Biochemist: The target is an HK97 gp10 family phage protein from Hyphomicrobiales, and the binder is a 77-residue minibinder. Which surface does it cover?

Target sequence: MADFLSQVTDWVRETEGRIKAAFQESAQRVIEDMQRRVPVDTGFLRASLQVSNTVPVPADRSANEGTAYTYNPNAAALVIAGAKIGSTLYASYTAVYAARVNYGFVGTDALGRTYNQQGRHFIELALQRWPQIVDEVCRDLQSHVTGSR

Starting binder: FSARILKPDNGTPTNVFIFRAGDETIPLLAMEFAREFEELEEELEEEDISEEELEERRRLMKEAFEKLMKKFEEADQ

Structural biologist: A broad, mostly hydrophobic one. The binder's second strand pairs with the target's strand at Leu89 and Ala91, near a patch around Phe23 and Trp130. Its two helices lie along the target's N-terminal helical stretch, from Phe4 to Ile19. All structures and binding outcomes here are computed, with no measured affinities behind them.

Biochemist: Take the starting binder as our template, the best design so far. What happens with Phe1 to Leu and Arg57 to Met?

Structural biologist: That mutant is predicted to diminish binding. The binder's N-terminal Phe1 covers the target's Ile19, Ala22, Phe23, Trp130 and Val134, while Arg57, in its second helix, meets target Phe4. Leucine may fill that patch less well, but the mutant has no reliable pose to check.

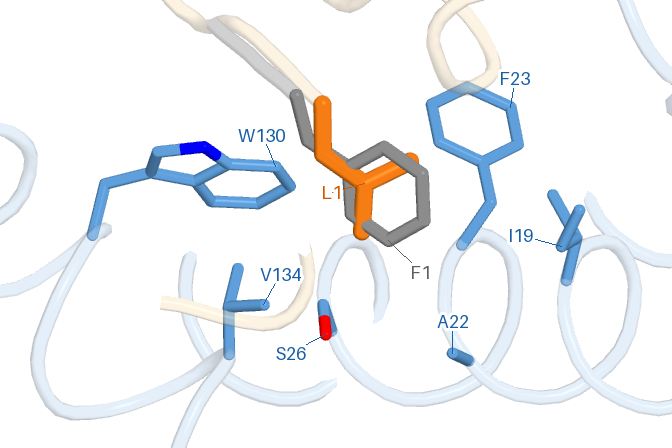
Phe1 to Leu near target Phe23 and Trp130, with the old side chain gray, the new one orange and target residues blue. The close-ups each come from a single predicted structure, whose polar contacts are dashed; a bond that most other predictions lack is treated as absent in the text.

Biochemist: Phe19 to Tyr, with Ala75 to Gln?

Structural biologist: It comes out behind in the prediction, with its placement uncertain. The binder's strand residue Phe19 sits among target Phe23, Ala27, Val30, Ile31, Leu89 and Trp130, where a hydroxyl could be costly to bury. Glutamine might also crowd target Ile85, which Ala75 touches.

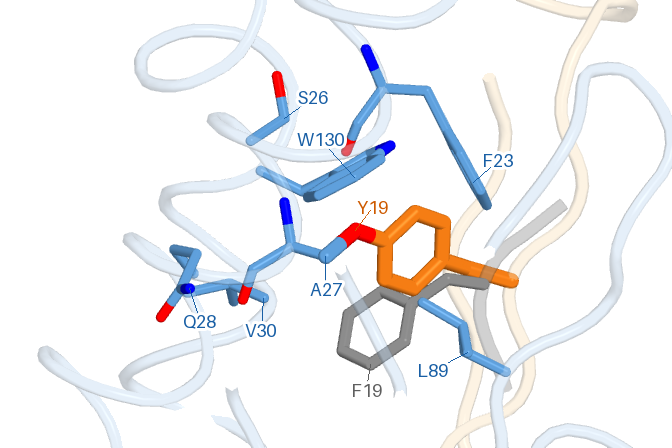
Phe19 to Tyr among target Phe23, Ala27, Val30 and Trp130.

Biochemist: What about Phe33 to Trp and Leu68 to Met?

Structural biologist: Predicted binding is about the same. Both helix positions keep their partners: tryptophan adds the target's Thr15 and Gln142 to Arg18 and Ile19, and methionine adds Val12 to Trp11, Thr15 and Glu16. Wider contact brings no evident gain, so the template stays.

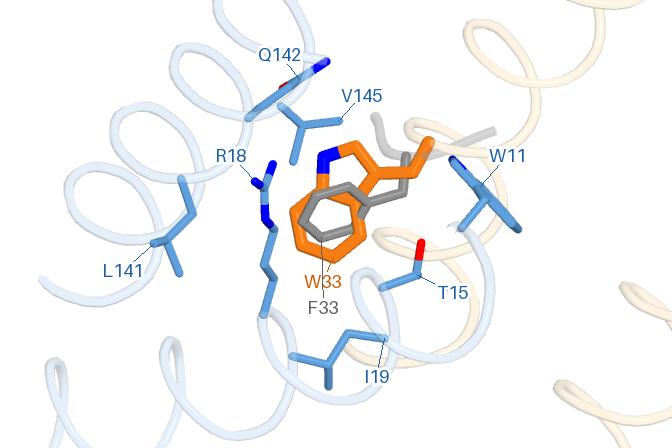
Phe33 to Trp beside target Thr15, Arg18, Ile19 and Gln142.

Biochemist: Phe19 to Arg, Glu53 to Gln and Leu68 to Ile?

Structural biologist: Together they are predicted to diminish binding, and no dependable pose emerges. I suspect the charge entering Phe19's hydrophobic pocket. Glu53 only grazes target Met1, though branched isoleucine could also disturb Leu68's fit against the target helix.

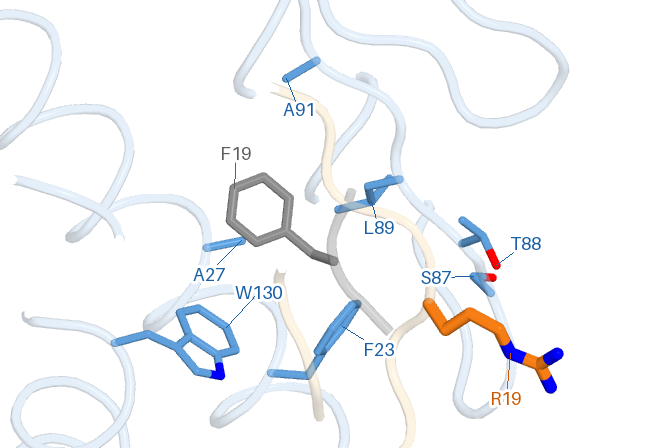
Phe19 to Arg, laid onto the earlier design's pose, near target Phe23, Leu89 and Trp130.

Biochemist: How do Ser2 to Phe and Glu36 to Arg fare?

Structural biologist: They come out roughly level in the prediction. Either residue at position 2 just brushes target Trp130. In the binder's first helix, position 36 trades a salt bridge with target Arg18 for contact with Trp11, so that bridge seems dispensable.

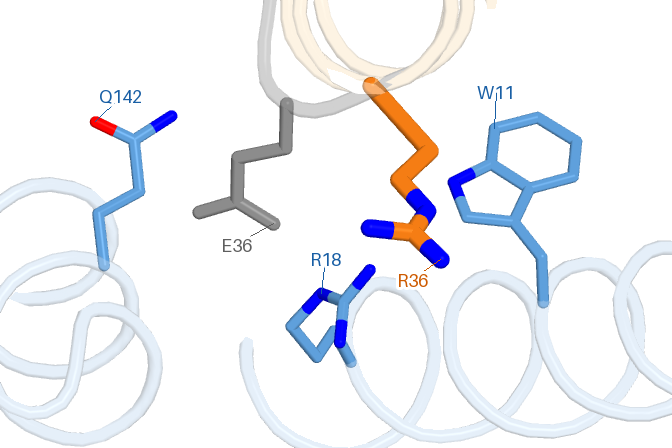
Glu36 to Arg near target Trp11 and Arg18.

Biochemist: Leu60 to Ile, plus Phe72 to Leu?

Structural biologist: Predicted binding hardly moves. Both substitutions keep the second helix hydrophobic. Ile60 reaches the target's Leu5 and Val8 as well as Phe4, and Leu72 retains Ile19 and Ile85. The binder's Ile18 loses target Thr88.

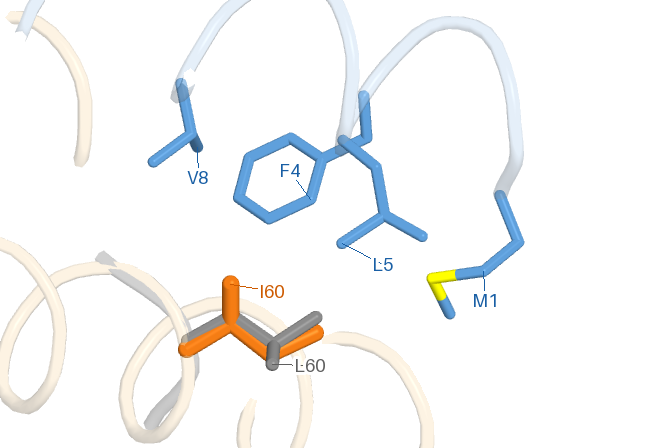
Leu60 to Ile beside target Phe4, Leu5 and Val8.

Biochemist: And Arg20 to Glu with Leu44 to Tyr?

Structural biologist: This pair falls behind in the prediction. Arg20, in the loop after the binder's second strand, hydrogen-bonds to target Thr88, and Leu44 rests against target Phe4. The charge reversal or the larger ring could be responsible; the modelled complex is too uncertain to say.

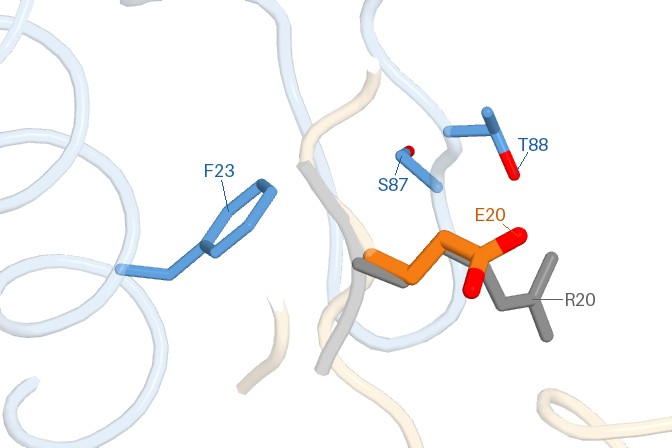
Arg20 to Glu near target Phe23, Ser87 and Thr88.

Biochemist: Phe17 to Met, Ala21 to Glu and Leu44 to Met?

Structural biologist: No real change is predicted. Met17 keeps the backbone pairing with target Ala91 and contact with Leu127, exchanging Met34, Leu49 and Tyr93 for Val30. Met44 lets go of target Phe4, while Glu21 meets Phe23 and Ile85 and hydrogen-bonds to the Gly86 backbone. Gains and losses may cancel.

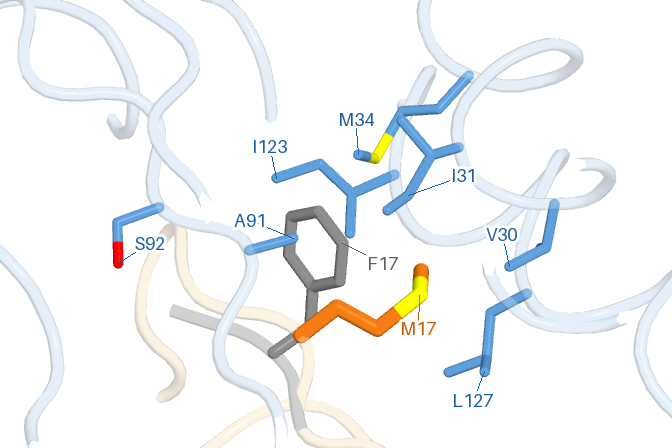
Phe17 to Met among target Val30, Met34, Ala91 and Leu127.

Biochemist: What of Phe1 to Trp and Leu60 to Met?

Structural biologist: They are predicted to diminish binding, leaving no trustworthy pose. Tryptophan may fit the target's Phe23 and Trp130 patch poorly, or methionine may suit target Phe4 less than leucine does. Both are hydrophobic, so shape is my guess.

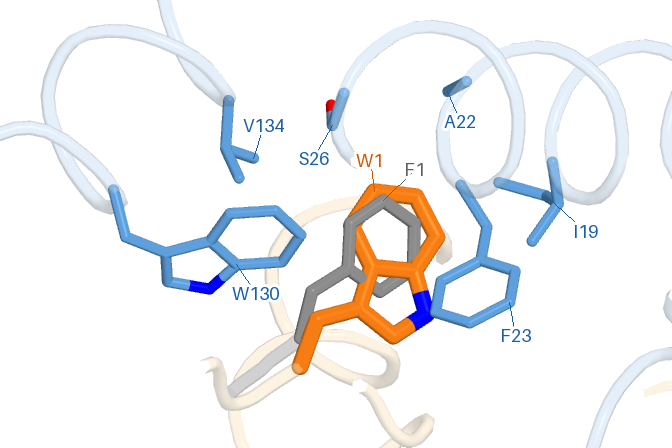
Phe1 to Trp near target Ile19, Phe23 and Trp130.

Biochemist: Asn15 to Pro, Phe19 to Leu and Thr25 to Phe?

Structural biologist: This mutant comes out far ahead in the prediction and becomes the template. Thr25, in the binder's first helix, has no steady partner, whereas Phe25 covers target Ile19, Ala22, Phe23, Trp130 and Val134, largely replacing Phe1. A helix may hold the ring more firmly than a chain end does. Leu19 keeps its strand pairing and much of its pocket. In the loop, Pro15 trades asparagine's hydrogen bond to the target's Tyr93 backbone for contact with Ala98, Ala99 and Ile123. Any of these could contribute.

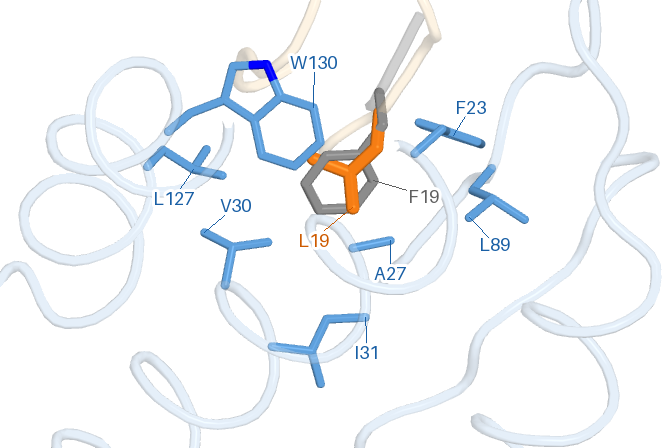
Phe19 to Leu among target Phe23, Ala27, Val30 and Trp130.

Biochemist: From there, Ile18 to Lys, Glu43 to Gly and Met61 to Glu?

Structural biologist: Those are predicted to diminish binding sharply, and the pose shifts. On the strand, Lys18 keeps target Thr88 but loses Tyr90. Glu61 keeps Phe4 but loses Val8 and Trp11. Charges probably suit these nonpolar contacts badly. Glu43 hardly reaches target Gln7, but glycine could loosen its helix.

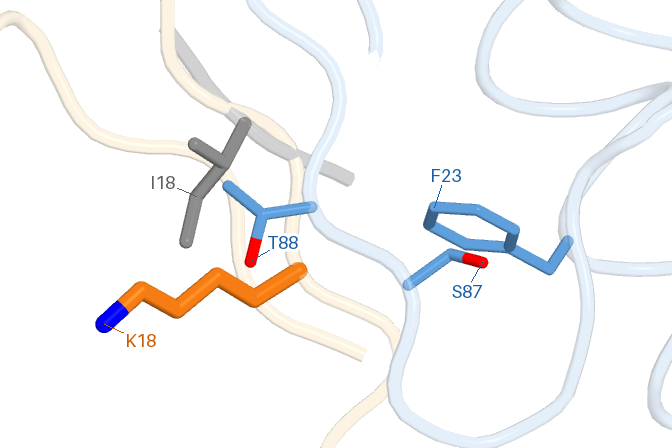
Ile18 to Lys near target Ser87 and Thr88, with the old binder laid onto the new pose.

Biochemist: Phe25 to Glu and Glu36 to Gln?

Structural biologist: The prediction puts that far behind. Of Phe25's patch on the target, glutamate retains only Val134, and the binder's Phe1 moves back in. Gln36 only skims target Trp11, Arg18 and Val145. Position 36 tolerates arginine in the earlier template, so losing the ring is the likelier cause.

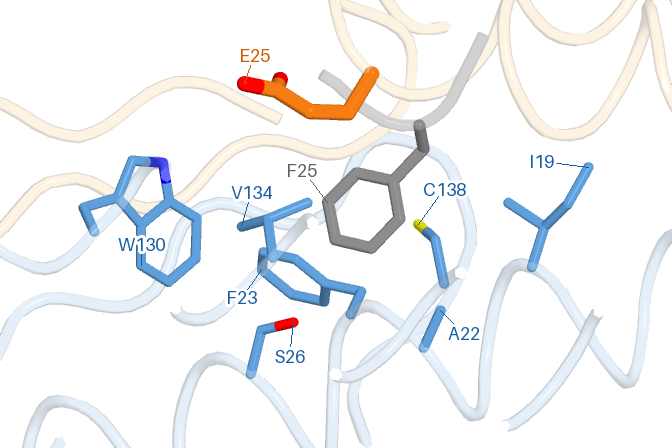
Phe25 to Glu near target Ile19, Phe23, Trp130 and Val134.

Biochemist: Val16 to Ala with Leu40 to Met?

Structural biologist: That is predicted to boost binding, making it the new template. Strand position 16 switches from target Pro56 to Ser92, Met40 meets target Phe4 just as leucine does, and the binder's Glu24 gains target Val134. These modest changes don't clearly explain the gain.

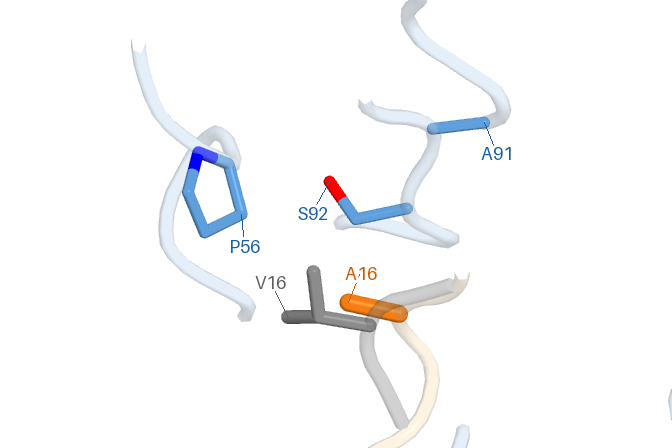
Val16 to Ala near target Pro56 and Ser92.

Biochemist: Arg20 to Tyr and Glu53 to Leu?

Structural biologist: They come out far behind in the prediction, without a credible pose. Arg20 lies against target Thr88, and Glu53 against target Met1. Both mutants lacking Arg20 fare worse, hinting that it matters, though each carries another mutation.

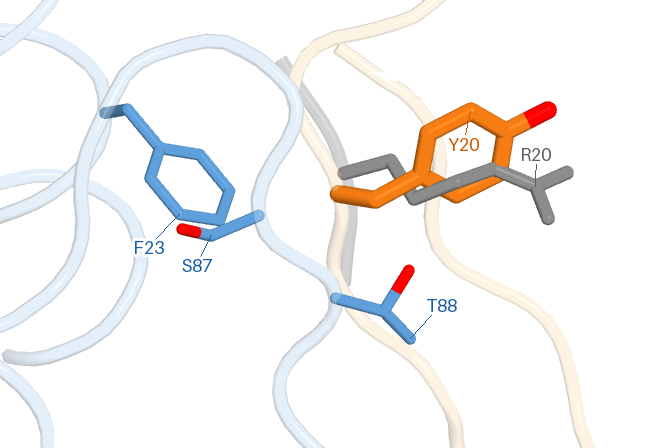
Arg20 to Tyr near target Phe23, Ser87 and Thr88.

Biochemist: How about Phe1 to Asp and Phe72 to Leu?

Structural biologist: This pair comes out ahead in the prediction and is carried forward as the template. Phe1 now has no steady partner, nor does aspartate, so a charge may simply suit a free chain end better. Leu72 keeps target Ile19 but loses Ile85, and the binder's Glu24 gains target Pro131. The contacts don't settle which mutation helps.

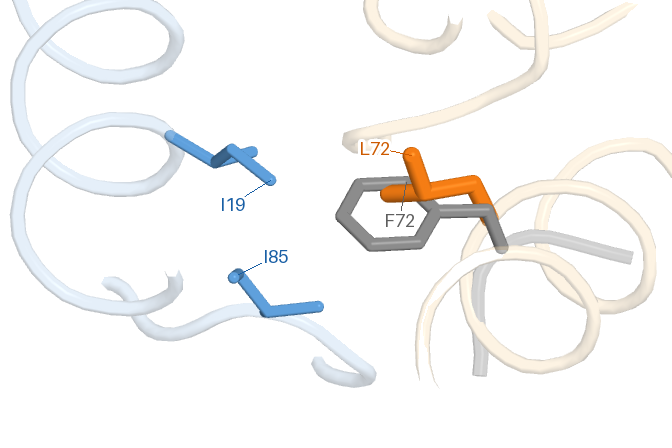
Phe72 to Leu beside target Ile19 and Ile85.

Biochemist: Phe17 to Val and Leu28 to Phe?

Structural biologist: Predicted binding is essentially unchanged. Val17 loses target Ile123 but keeps Met34, Leu127 and the Ala91 pairing. In the first helix, Phe28 extends from target Ile19 and Cys138 to Arg18, Leu141 and Gln142, perhaps compensating.

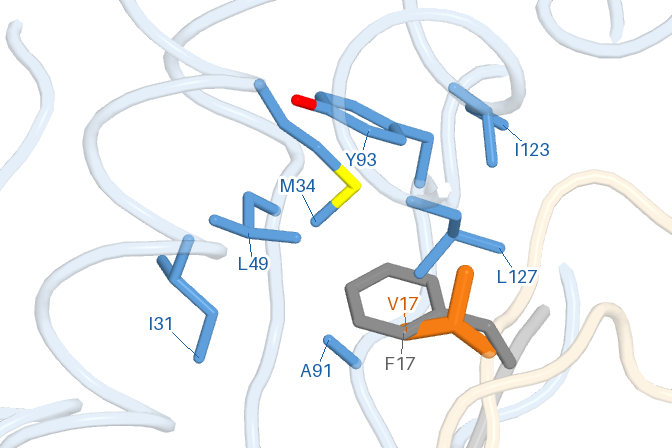
Phe17 to Val among target Met34, Ala91, Ile123 and Leu127.

Biochemist: Met61 to Leu, with Lys67 to Arg?

Structural biologist: The prediction is about even again. Leu61 gives up target Phe4 and Val8 but holds Trp11, which may be the contact that counts. Neither residue at position 67 engages the target steadily.

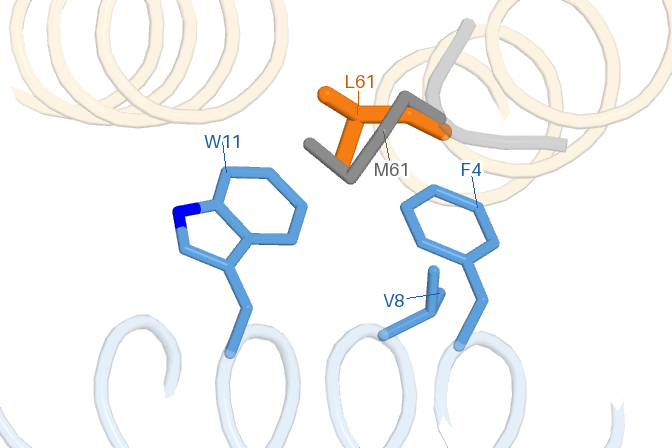
Met61 to Leu near target Phe4, Val8 and Trp11.

Biochemist: Phe17 to Val, Ile18 to Ala and Leu29 to Trp?

Structural biologist: That combination is predicted to diminish binding greatly. Val17 makes the same contacts as before, so I suspect the others. Ala18 keeps target Tyr90 but loses Thr88, and Trp29, in the first helix, swaps target Trp11 for Thr15 while keeping Ile19. The binder's Arg35 also ends up near target Arg18, a possible repulsion.

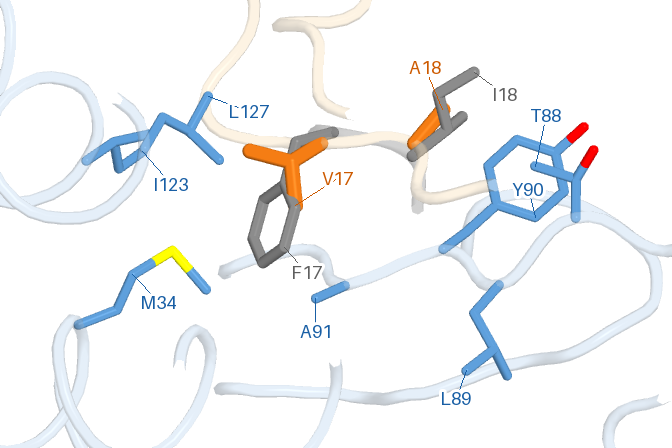
Phe17 to Val and Ile18 to Ala near target Met34, Thr88, Tyr90 and Ala91.

Biochemist: And Leu29 to Trp with Lys71 to Leu?

Structural biologist: It lands behind in the prediction. Trp29 again leaves target Trp11, now reaching Arg18, Cys138 and Gln142, and the binder's Phe25 loses target Trp130, suggesting that the bulk disturbs nearby packing. Leu71 still touches target Glu16 and Ile85 but cannot form lysine's salt bridge with Glu16, which may also cost.

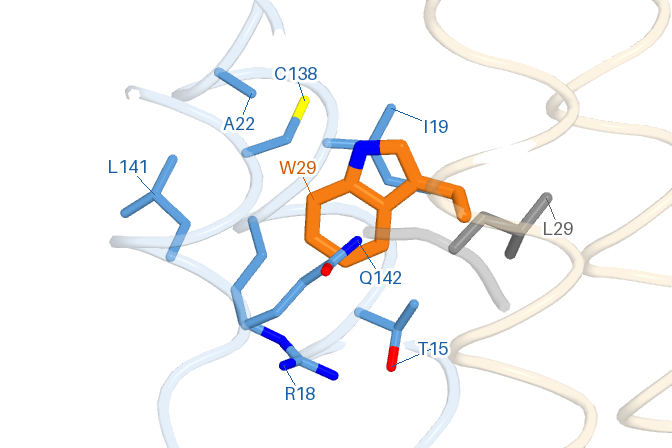
Leu29 to Trp near target Arg18, Ile19, Cys138 and Gln142.

Biochemist: Which design is best overall?

Structural biologist: The template carrying Phe1 to Asp, Asn15 to Pro, Val16 to Ala, Phe19 to Leu, Thr25 to Phe, Leu40 to Met and Phe72 to Leu. It comes out far ahead of the start in the prediction, with a confidently modelled interface.

Final binder: DSARILKPDNGTPTPAFILRAGDEFIPLLAMEFAREFEEMEEELEEEDISEEELEERRRLMKEAFEKLMKKLEEADQ

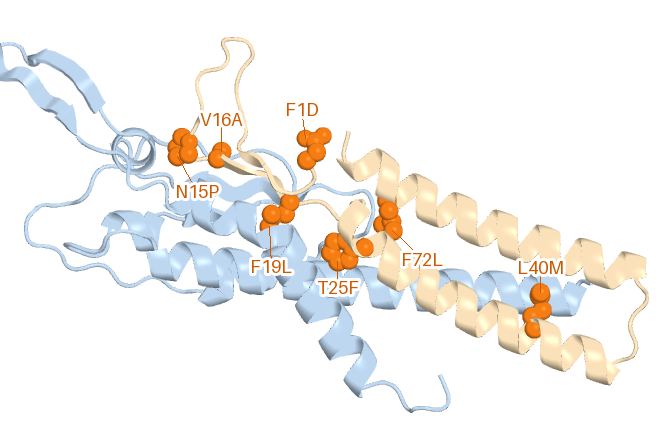
The final complex, with the target pale blue, the binder pale orange and side chains that differ from the start as orange spheres.

Biochemist: So what does this target want from a binder?

Structural biologist: The predictions favor a strand paired with target Leu89 and Ala91, bearing hydrophobic side chains. Binder position 17 accepts several sizes, 18 does best as isoleucine over target Thr88 and Tyr90, and 19 as leucine in the pocket by Val30. The best design flanks these with Pro15, a small Ala16 and Arg20.

They also favor a helix-borne phenylalanine at 25 on the target's Phe23 and Trp130 patch, which frees position 1 to be polar. Along the target's N-terminal helical stretch, leucine or methionine suits binder positions 29, 40, 60, 61, 68 and 72, with Lys71 opposite target Glu16.

The things to avoid appear to be charges at binder positions 18, 19, 25 and 61, tyrosine at 19, tryptophan at 29, and losing Arg20. Because every mutant combines mutations, each of these preferences is an inference.